Building a minibinder against an ArsR family regulator from Neisseria

A phenylalanine, with a second one right beside it, stands out near the C-terminal end of our target, an ArsR family transcriptional regulator from Neisseria. Such aromatic rings offer broad, greasy surfaces to a partner. The binder is a three-helix protein of 76 residues. Nothing here is measured in a lab: every structure and outcome comes from a computed prediction.

Target sequence: MMEDLFAKCNEAVAFLKLLANTNRLAVLCTLLDQRRNVTELAEMTGLPQAATSSQLALLREAGLVNCEVRHRERLYYIADGRVSETIQLLHMFFCVNDNNINDNISD

Starting binder: MSEEERKKIEEIAEEMKEMMEILKERLGDKSFSEKLPYYAGVALLGLELAKEMGLSPEDRMELLERLVKAMKEAMQ

Here is the predicted structure of the unmutated complex.
Amino acid sequence: MMEDLFAKCNEAVAFLKLLANTNRLAVLCTLLDQRRNVTELAEMTGLPQAATSSQLALLREAGLVNCEVRHRERLYYIADGRVSETIQLLHMFFCVNDNNINDNISD
Amino acid sequence: MSEEERKKIEEIAEEMKEMMEILKERLGDKSFSEKLPYYAGVALLGLELAKEMGLSPEDRMELLERLVKAMKEAMQ
Repeated sequence: MMEDLFAKCNEAVAFLKLLANTNRLAVLCTLLDQRRNVTELAEMTGLPQAATSSQLALLREAGLVNCEVRHRERLYYIADGRVSETIQLLHMFFCVNDNNINDNISD
Repeated sequence: MSEEERKKIEEIAEEMKEMMEILKERLGDKSFSEKLPYYAGVALLGLELAKEMGLSPEDRMELLERLVKAMKEAMQ
């Protein structure tokens, strides 16, 4: 049972490698609390709009984000719950000491 | 949470912690950036197991707290 989970660990690593990019992680973090269009994401991450669109396309192709059309704009959102859990894990690991779990996760 | 849910959380956490100890030996003196994805991957697998066992989002959050603590201990 647990030894079969080592094989699944490699799958989890592959998933984490999709997130191992500063720009992609920044985009995903800004989507944690609400759906956002590309203009908002570019502004919040400091990326050019074209670069932001490219990151969103990569994330959408990988199934990590999706979009909906509302009032002639695309609103992006996290489509894979593992993304949100991973970002929360990283926040707890790097940004919260052991006595203050859940301190101010960037929303 | 119920005693049954607490026992499930503890069982998953202990299994994932055991995997992290095995990873610690296999990863050896690799850099932090090389090690982190493996430990985080084990933690995420624990959360997937918790979902399969029917644990609520609240219980999975408690499990995540335990797994992050185990990650910090394994990586220090």

The starting binder has no reliable placement on the target. Each mutant is made from the best design so far and compared with it.

(1) E15L in binder helix 1, with L36S, P37N and V42T in helix 2, is predicted to diminish binding. The swaps remove a charge and make part of helix 2 more polar. Neither version docks convincingly, so contacts cannot explain the loss.

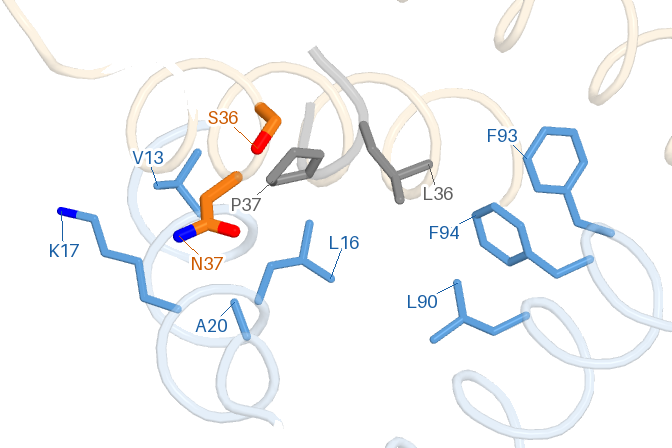
Binder swaps P37N and L36S with target V13, L16, K17, L90, F93 and F94, showing old side chains in gray, new ones in orange and target residues in blue. Throughout, dashed lines are the polar contacts of just the one model drawn; a bond that most other predictions lack is treated as absent in the text.

(2) A40Q and E48R, both in helix 2, are predicted to be damaging. One enlarges a small nonpolar side chain and the other reverses a charge. The binder's placement stays uncertain, and the cause with it.

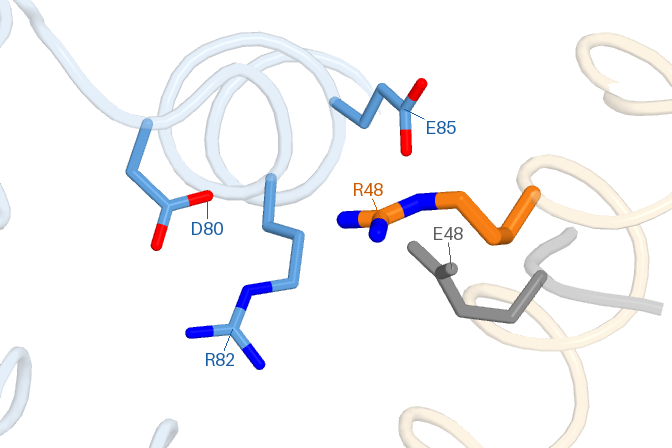
The E48R swap with target D80, R82 and E85.

(3) Pairing M19L in helix 1 with L44N in helix 2 is predicted to diminish binding. Asparagine is more polar than leucine and less suited to a helix, but without a trustworthy complex neither swap can be blamed.

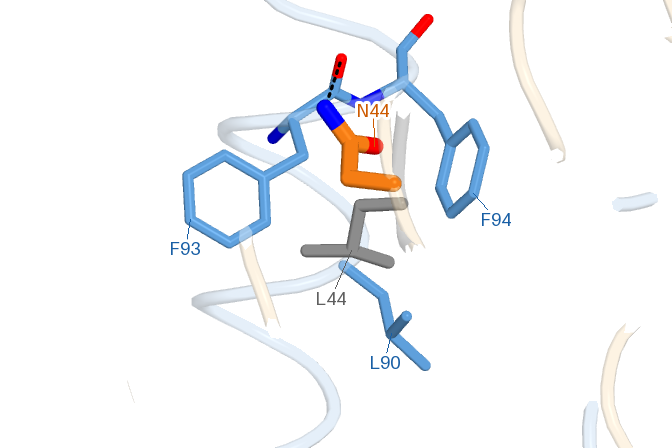
L44N with target L90, F93 and F94, the old binder laid onto the new pose.

(4) For M16L, L44E, L64H and E65D, spread over all three helices, the prediction is damaging. Two leucines give way to polar side chains, which may cost hydrophobic surface, though there are no dependable contacts to check.

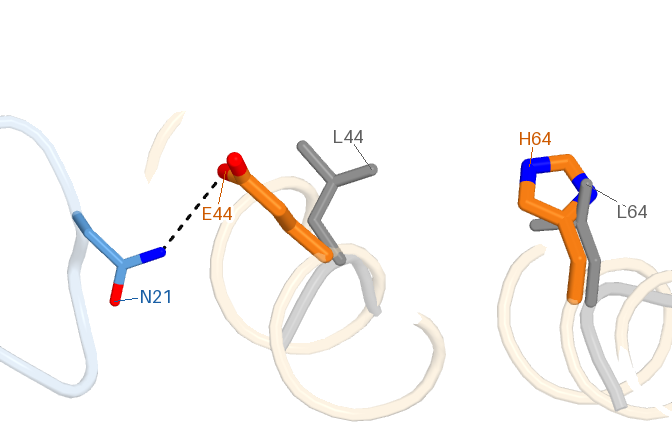
L44E and L64H with target N21, the old binder laid onto the new pose.

(5) K72E, alone in helix 3, is predicted to diminish binding. The charge flips from positive to negative, but the docking remains too doubtful to tell why that matters.

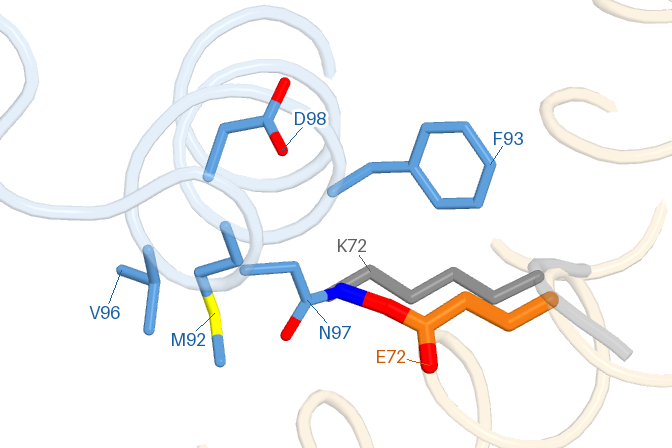
The K72E swap with target M92, F93, V96, N97 and D98.

(6) The combination of E15Y, P37Y, L44W and K72M is predicted to be damaging. It adds aromatic bulk to helices 1 and 2 and removes a charge from helix 3. Large greasy side chains do not guarantee a fit, and no clear interface appears.

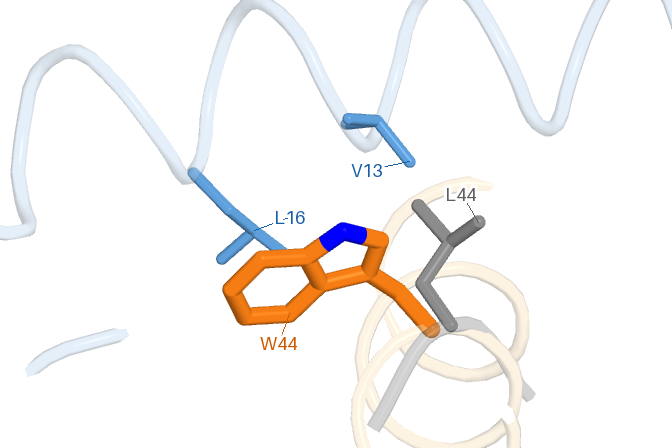
L44W with target V13 and L16, the old binder laid onto the new pose.

(7) E65D in helix 3 is predicted to be tolerated, with essentially no change. The shorter acid keeps its charge and just grazes target M92. The swap is not kept.

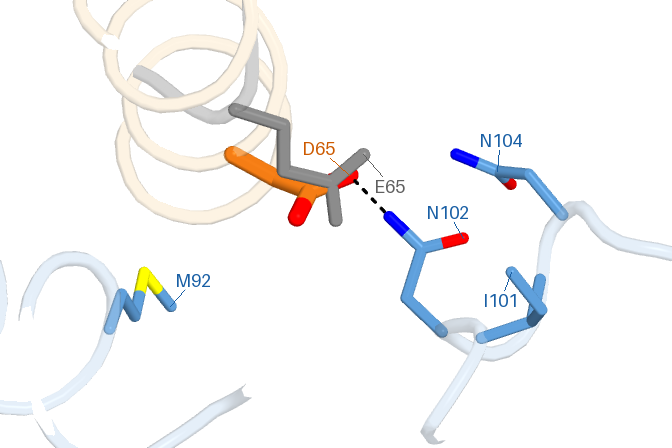
The E65D swap with target M92, I101, N102 and N104.

(8) Binding is predicted to diminish with F32L in helix 2. Leucine keeps the position hydrophobic but gives up the ring. With no settled pose before or after, the reason is open.

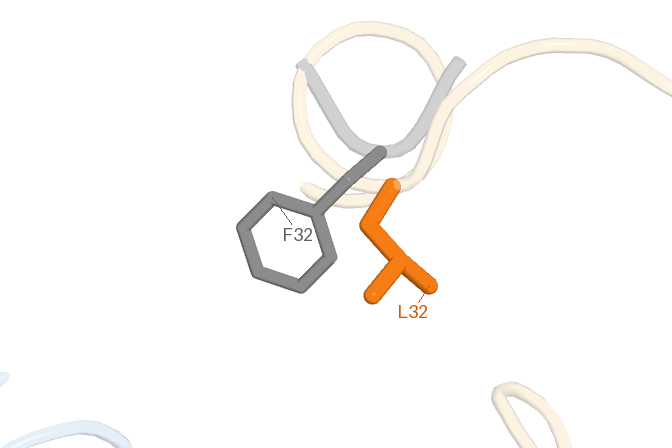
F32L, the old binder laid onto the new pose, with no target residue close enough to draw.

(9) M19L in helix 1 and L36F in helix 2 are together predicted to boost binding. A defined interface now appears: binder L19 rests against target L5, and binder F36 nestles among target L90, F93 and F94. A ring plausibly suits that aromatic patch, although the swaps share the credit. Both are carried forward.

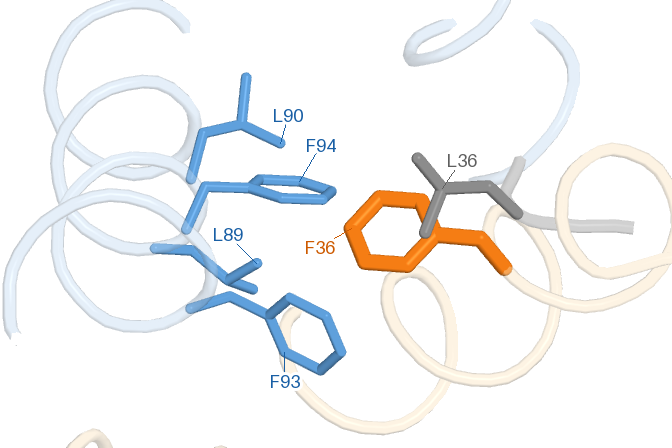
The L36F swap with target L89, L90, F93 and F94.

(10) P37I in helix 2 is predicted to boost binding by a large margin. Like the proline, the isoleucine lies against target V13, while binder L44 trades target L89 for F15. That modest change hardly explains the size of the gain. Isoleucine restores a backbone NH and offers a larger hydrophobic side chain, so it may seat the helix better. It stays.

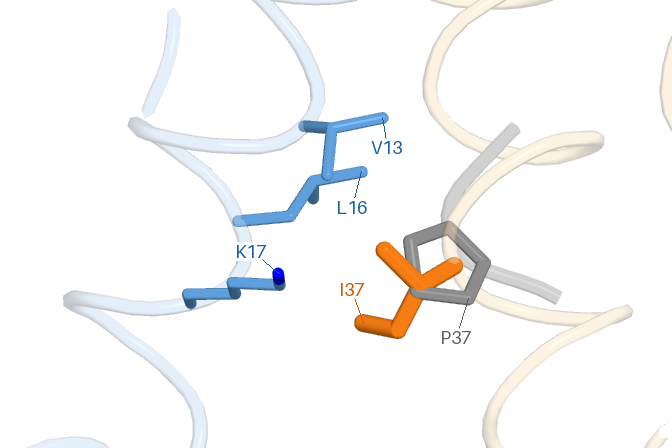
The P37I swap with target V13, L16 and K17.

(11) V68A in helix 3 is predicted to be damaging. The valine reaches target M92 and F93, whereas alanine reaches only M92. Elsewhere, contact with target L89 passes from binder A40 to A43, and binder R60 forms a salt bridge with target E85. These apparently cannot make up for leaving F93 less covered.

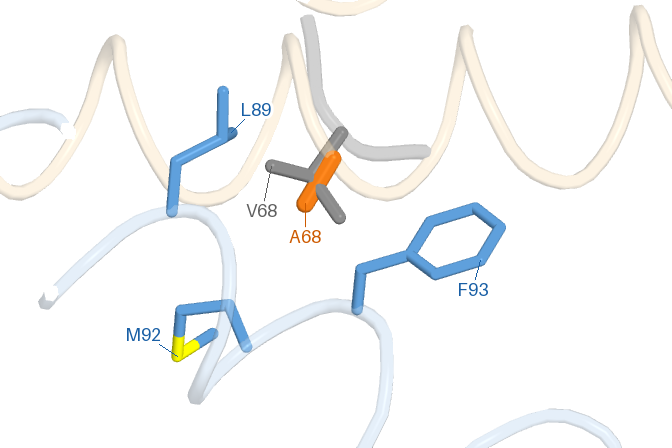
The V68A swap with target L89, M92 and F93.

(12) The prediction for L47I in helix 2 with L64V in helix 3 is diminished binding. Binder position 47 nearly loses touch with target E85, and position 64 lets go of Q88 and L89, keeping only M92. Binder K72 also loses its hydrogen bond to the M92 backbone, although binder I37 gains target L16. Both new side chains branch close to the backbone and probably lack leucine's reach.

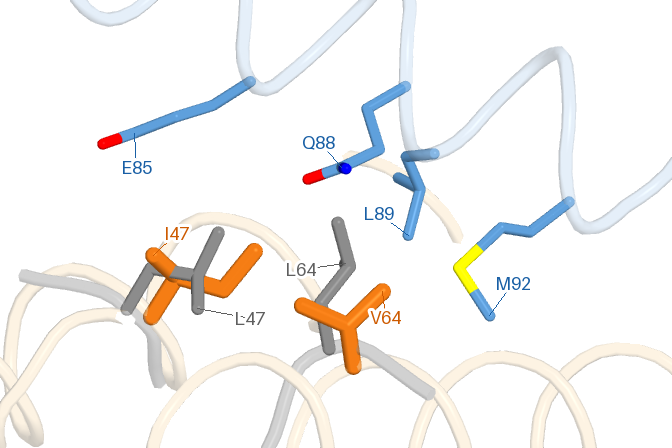
L64V and L47I with target E85, Q88, L89 and M92.

(13) L45V in helix 2 is predicted to be advantageous. The leucine touches target L5 and K8, and the valine shifts to K8 and C9. Binder E15 and M16 now meet target L5, and binder I37 reaches K17. Here a shorter side chain seems to let the surrounding surfaces close up. V45 joins the best design so far.

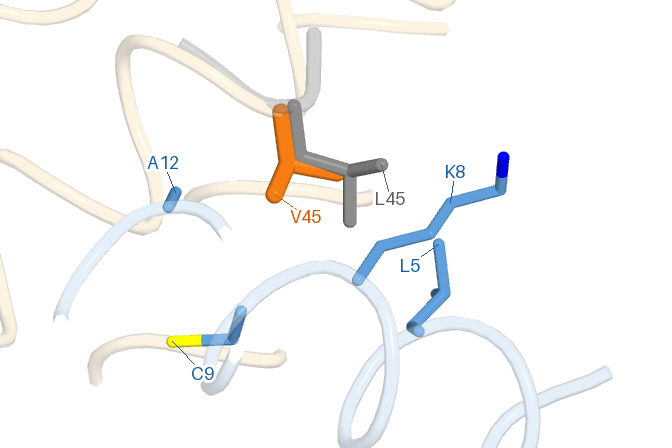
The L45V swap with target L5, K8, C9 and A12.

(14) E15D and R26Q in helix 1, with I37K and V45P in helix 2, are predicted to diminish binding sharply. The old residues touch target L5, F6, the V13/L16/K17 patch and K8/C9, respectively, while the mutant has no credible pose. A charge on a largely greasy patch and a proline in mid-helix are likely culprits, but neither is tested alone.

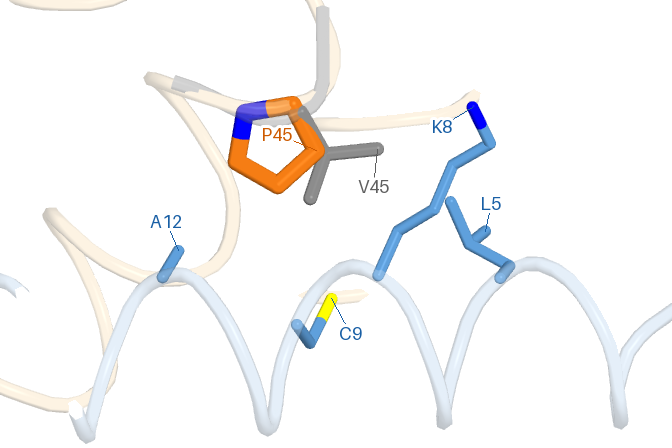
The V45P swap with target L5, K8, C9 and A12.

(15) Combining I22R in helix 1, V42A and L49M in helix 2, and E65K in helix 3 is predicted to boost binding. Each position keeps its target partners: 22 lies along M2 and F6, 42 brushes C9, 49 brushes L5, and 65 meets M92. The long stems of arginine and lysine can cover nonpolar surface while their charges stay in water. Binder L19 regains target L5, and binder E52 loses a salt bridge to target K8. The contacts single out no cause, and all four swaps go forward.

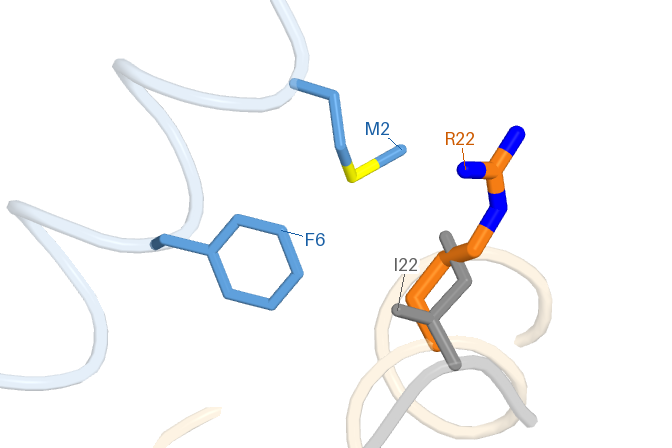
The I22R swap with target M2 and F6.

(16) G41I in helix 2 is predicted to be severely damaging. The glycine skims target C9, A12, V13 and L16, and with isoleucine the binder no longer docks reliably. The helices probably sit too close here for a bulky, branched side chain.

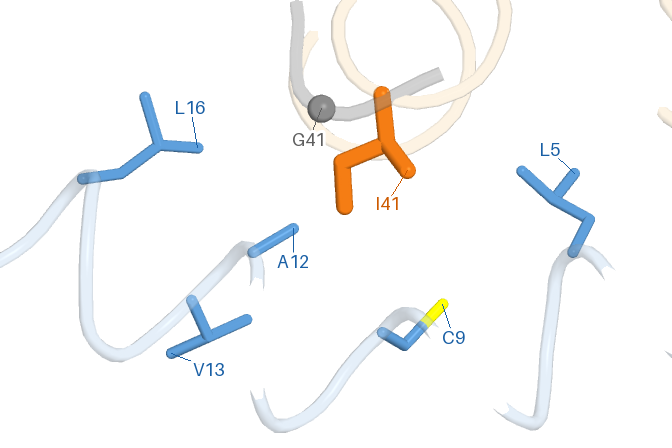
The G41I swap with target L5, C9, A12, V13 and L16.

(17) Reverting with R22I in helix 1 and I37P in helix 2 is predicted to diminish binding greatly. Position 22 still meets target M2 and F6, but proline holds only V13, losing L16 and K17. Binder L19 also leaves target L5, while binder L44 and K65 pick up target L89 and I101. Since P37I alone gives a large gain in mutant 10, the proline is the likelier cause.

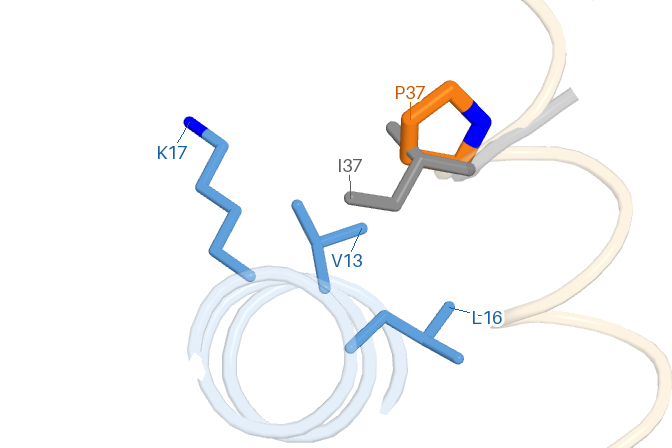
The I37P swap with target V13, L16 and K17.

(18) G41A in helix 2 is predicted to be tolerated, leaving binding about the same. The methyl group turns glycine's glancing contacts with target C9, A12 and V13 into firmer ones. Binder L23 gains target C9, while binder I37 loses K17. There seems to be room for a methyl but no net benefit, so glycine stays.

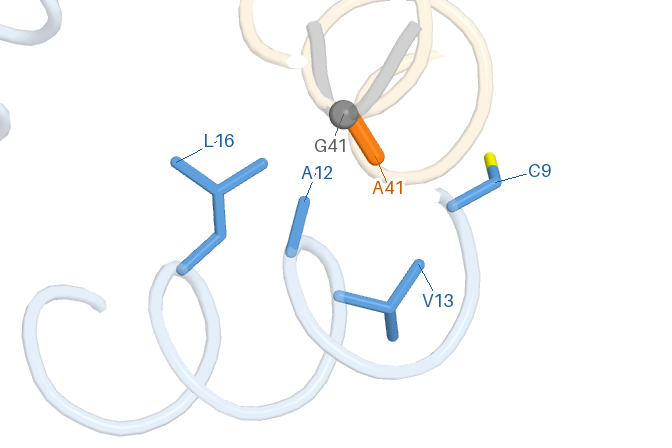
The G41A swap with target C9, A12, V13 and L16.

The best design overall is mutant 15, which carries M19L, I22R, L36F, P37I, V42A, L45V, L49M and E65K. It is predicted to bind far better than the start, and its interface is modelled with confidence.

Final binder: MSEEERKKIEEIAEEMKELMERLKERLGDKSFSEKFIYYAGAALVGLEMAKEMGLSPEDRMELLKRLVKAMKEAMQ

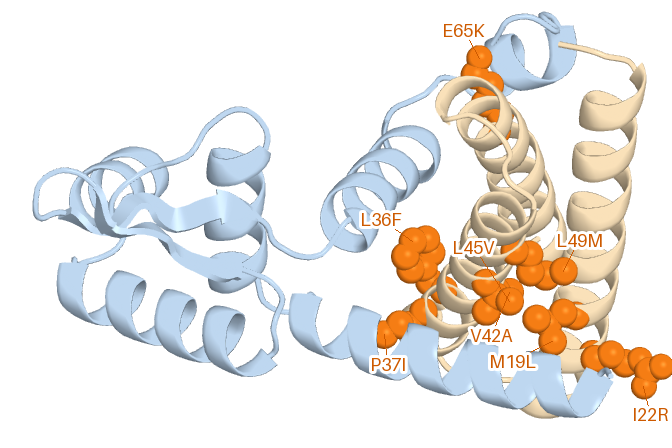
The whole final complex, with the target pale blue, the binder pale orange and side chains that differ from the start as orange spheres.

What does this target want? The predictions favor hydrophobic cover over two helical regions. On the target's C-terminal stretch, binder F36 meets L90, F93 and F94, with binder F32 also on F94. Binder L64, V68, M71 and M75 together cover L89, M92 and F93, and the predictions favor keeping the reach of L64 and V68. At the edges, binder K51 and K72 form salt bridges with target E85 and D98.

On the target's N-terminal helix, the predictions favor a close fit: isoleucine at binder 37 against V13, L16 and K17, glycine or alanine at 41, and a compact valine at 45. Binder L44 covers F15 and L16, while L19, R22, L23 and R26 shelter F6. The predictions argue against proline at 37, bulk at 41 and trimming 68 to alanine. Less certainly, because those swaps come in groups, they also discourage lysine at 37, proline at 45 and shortening 64.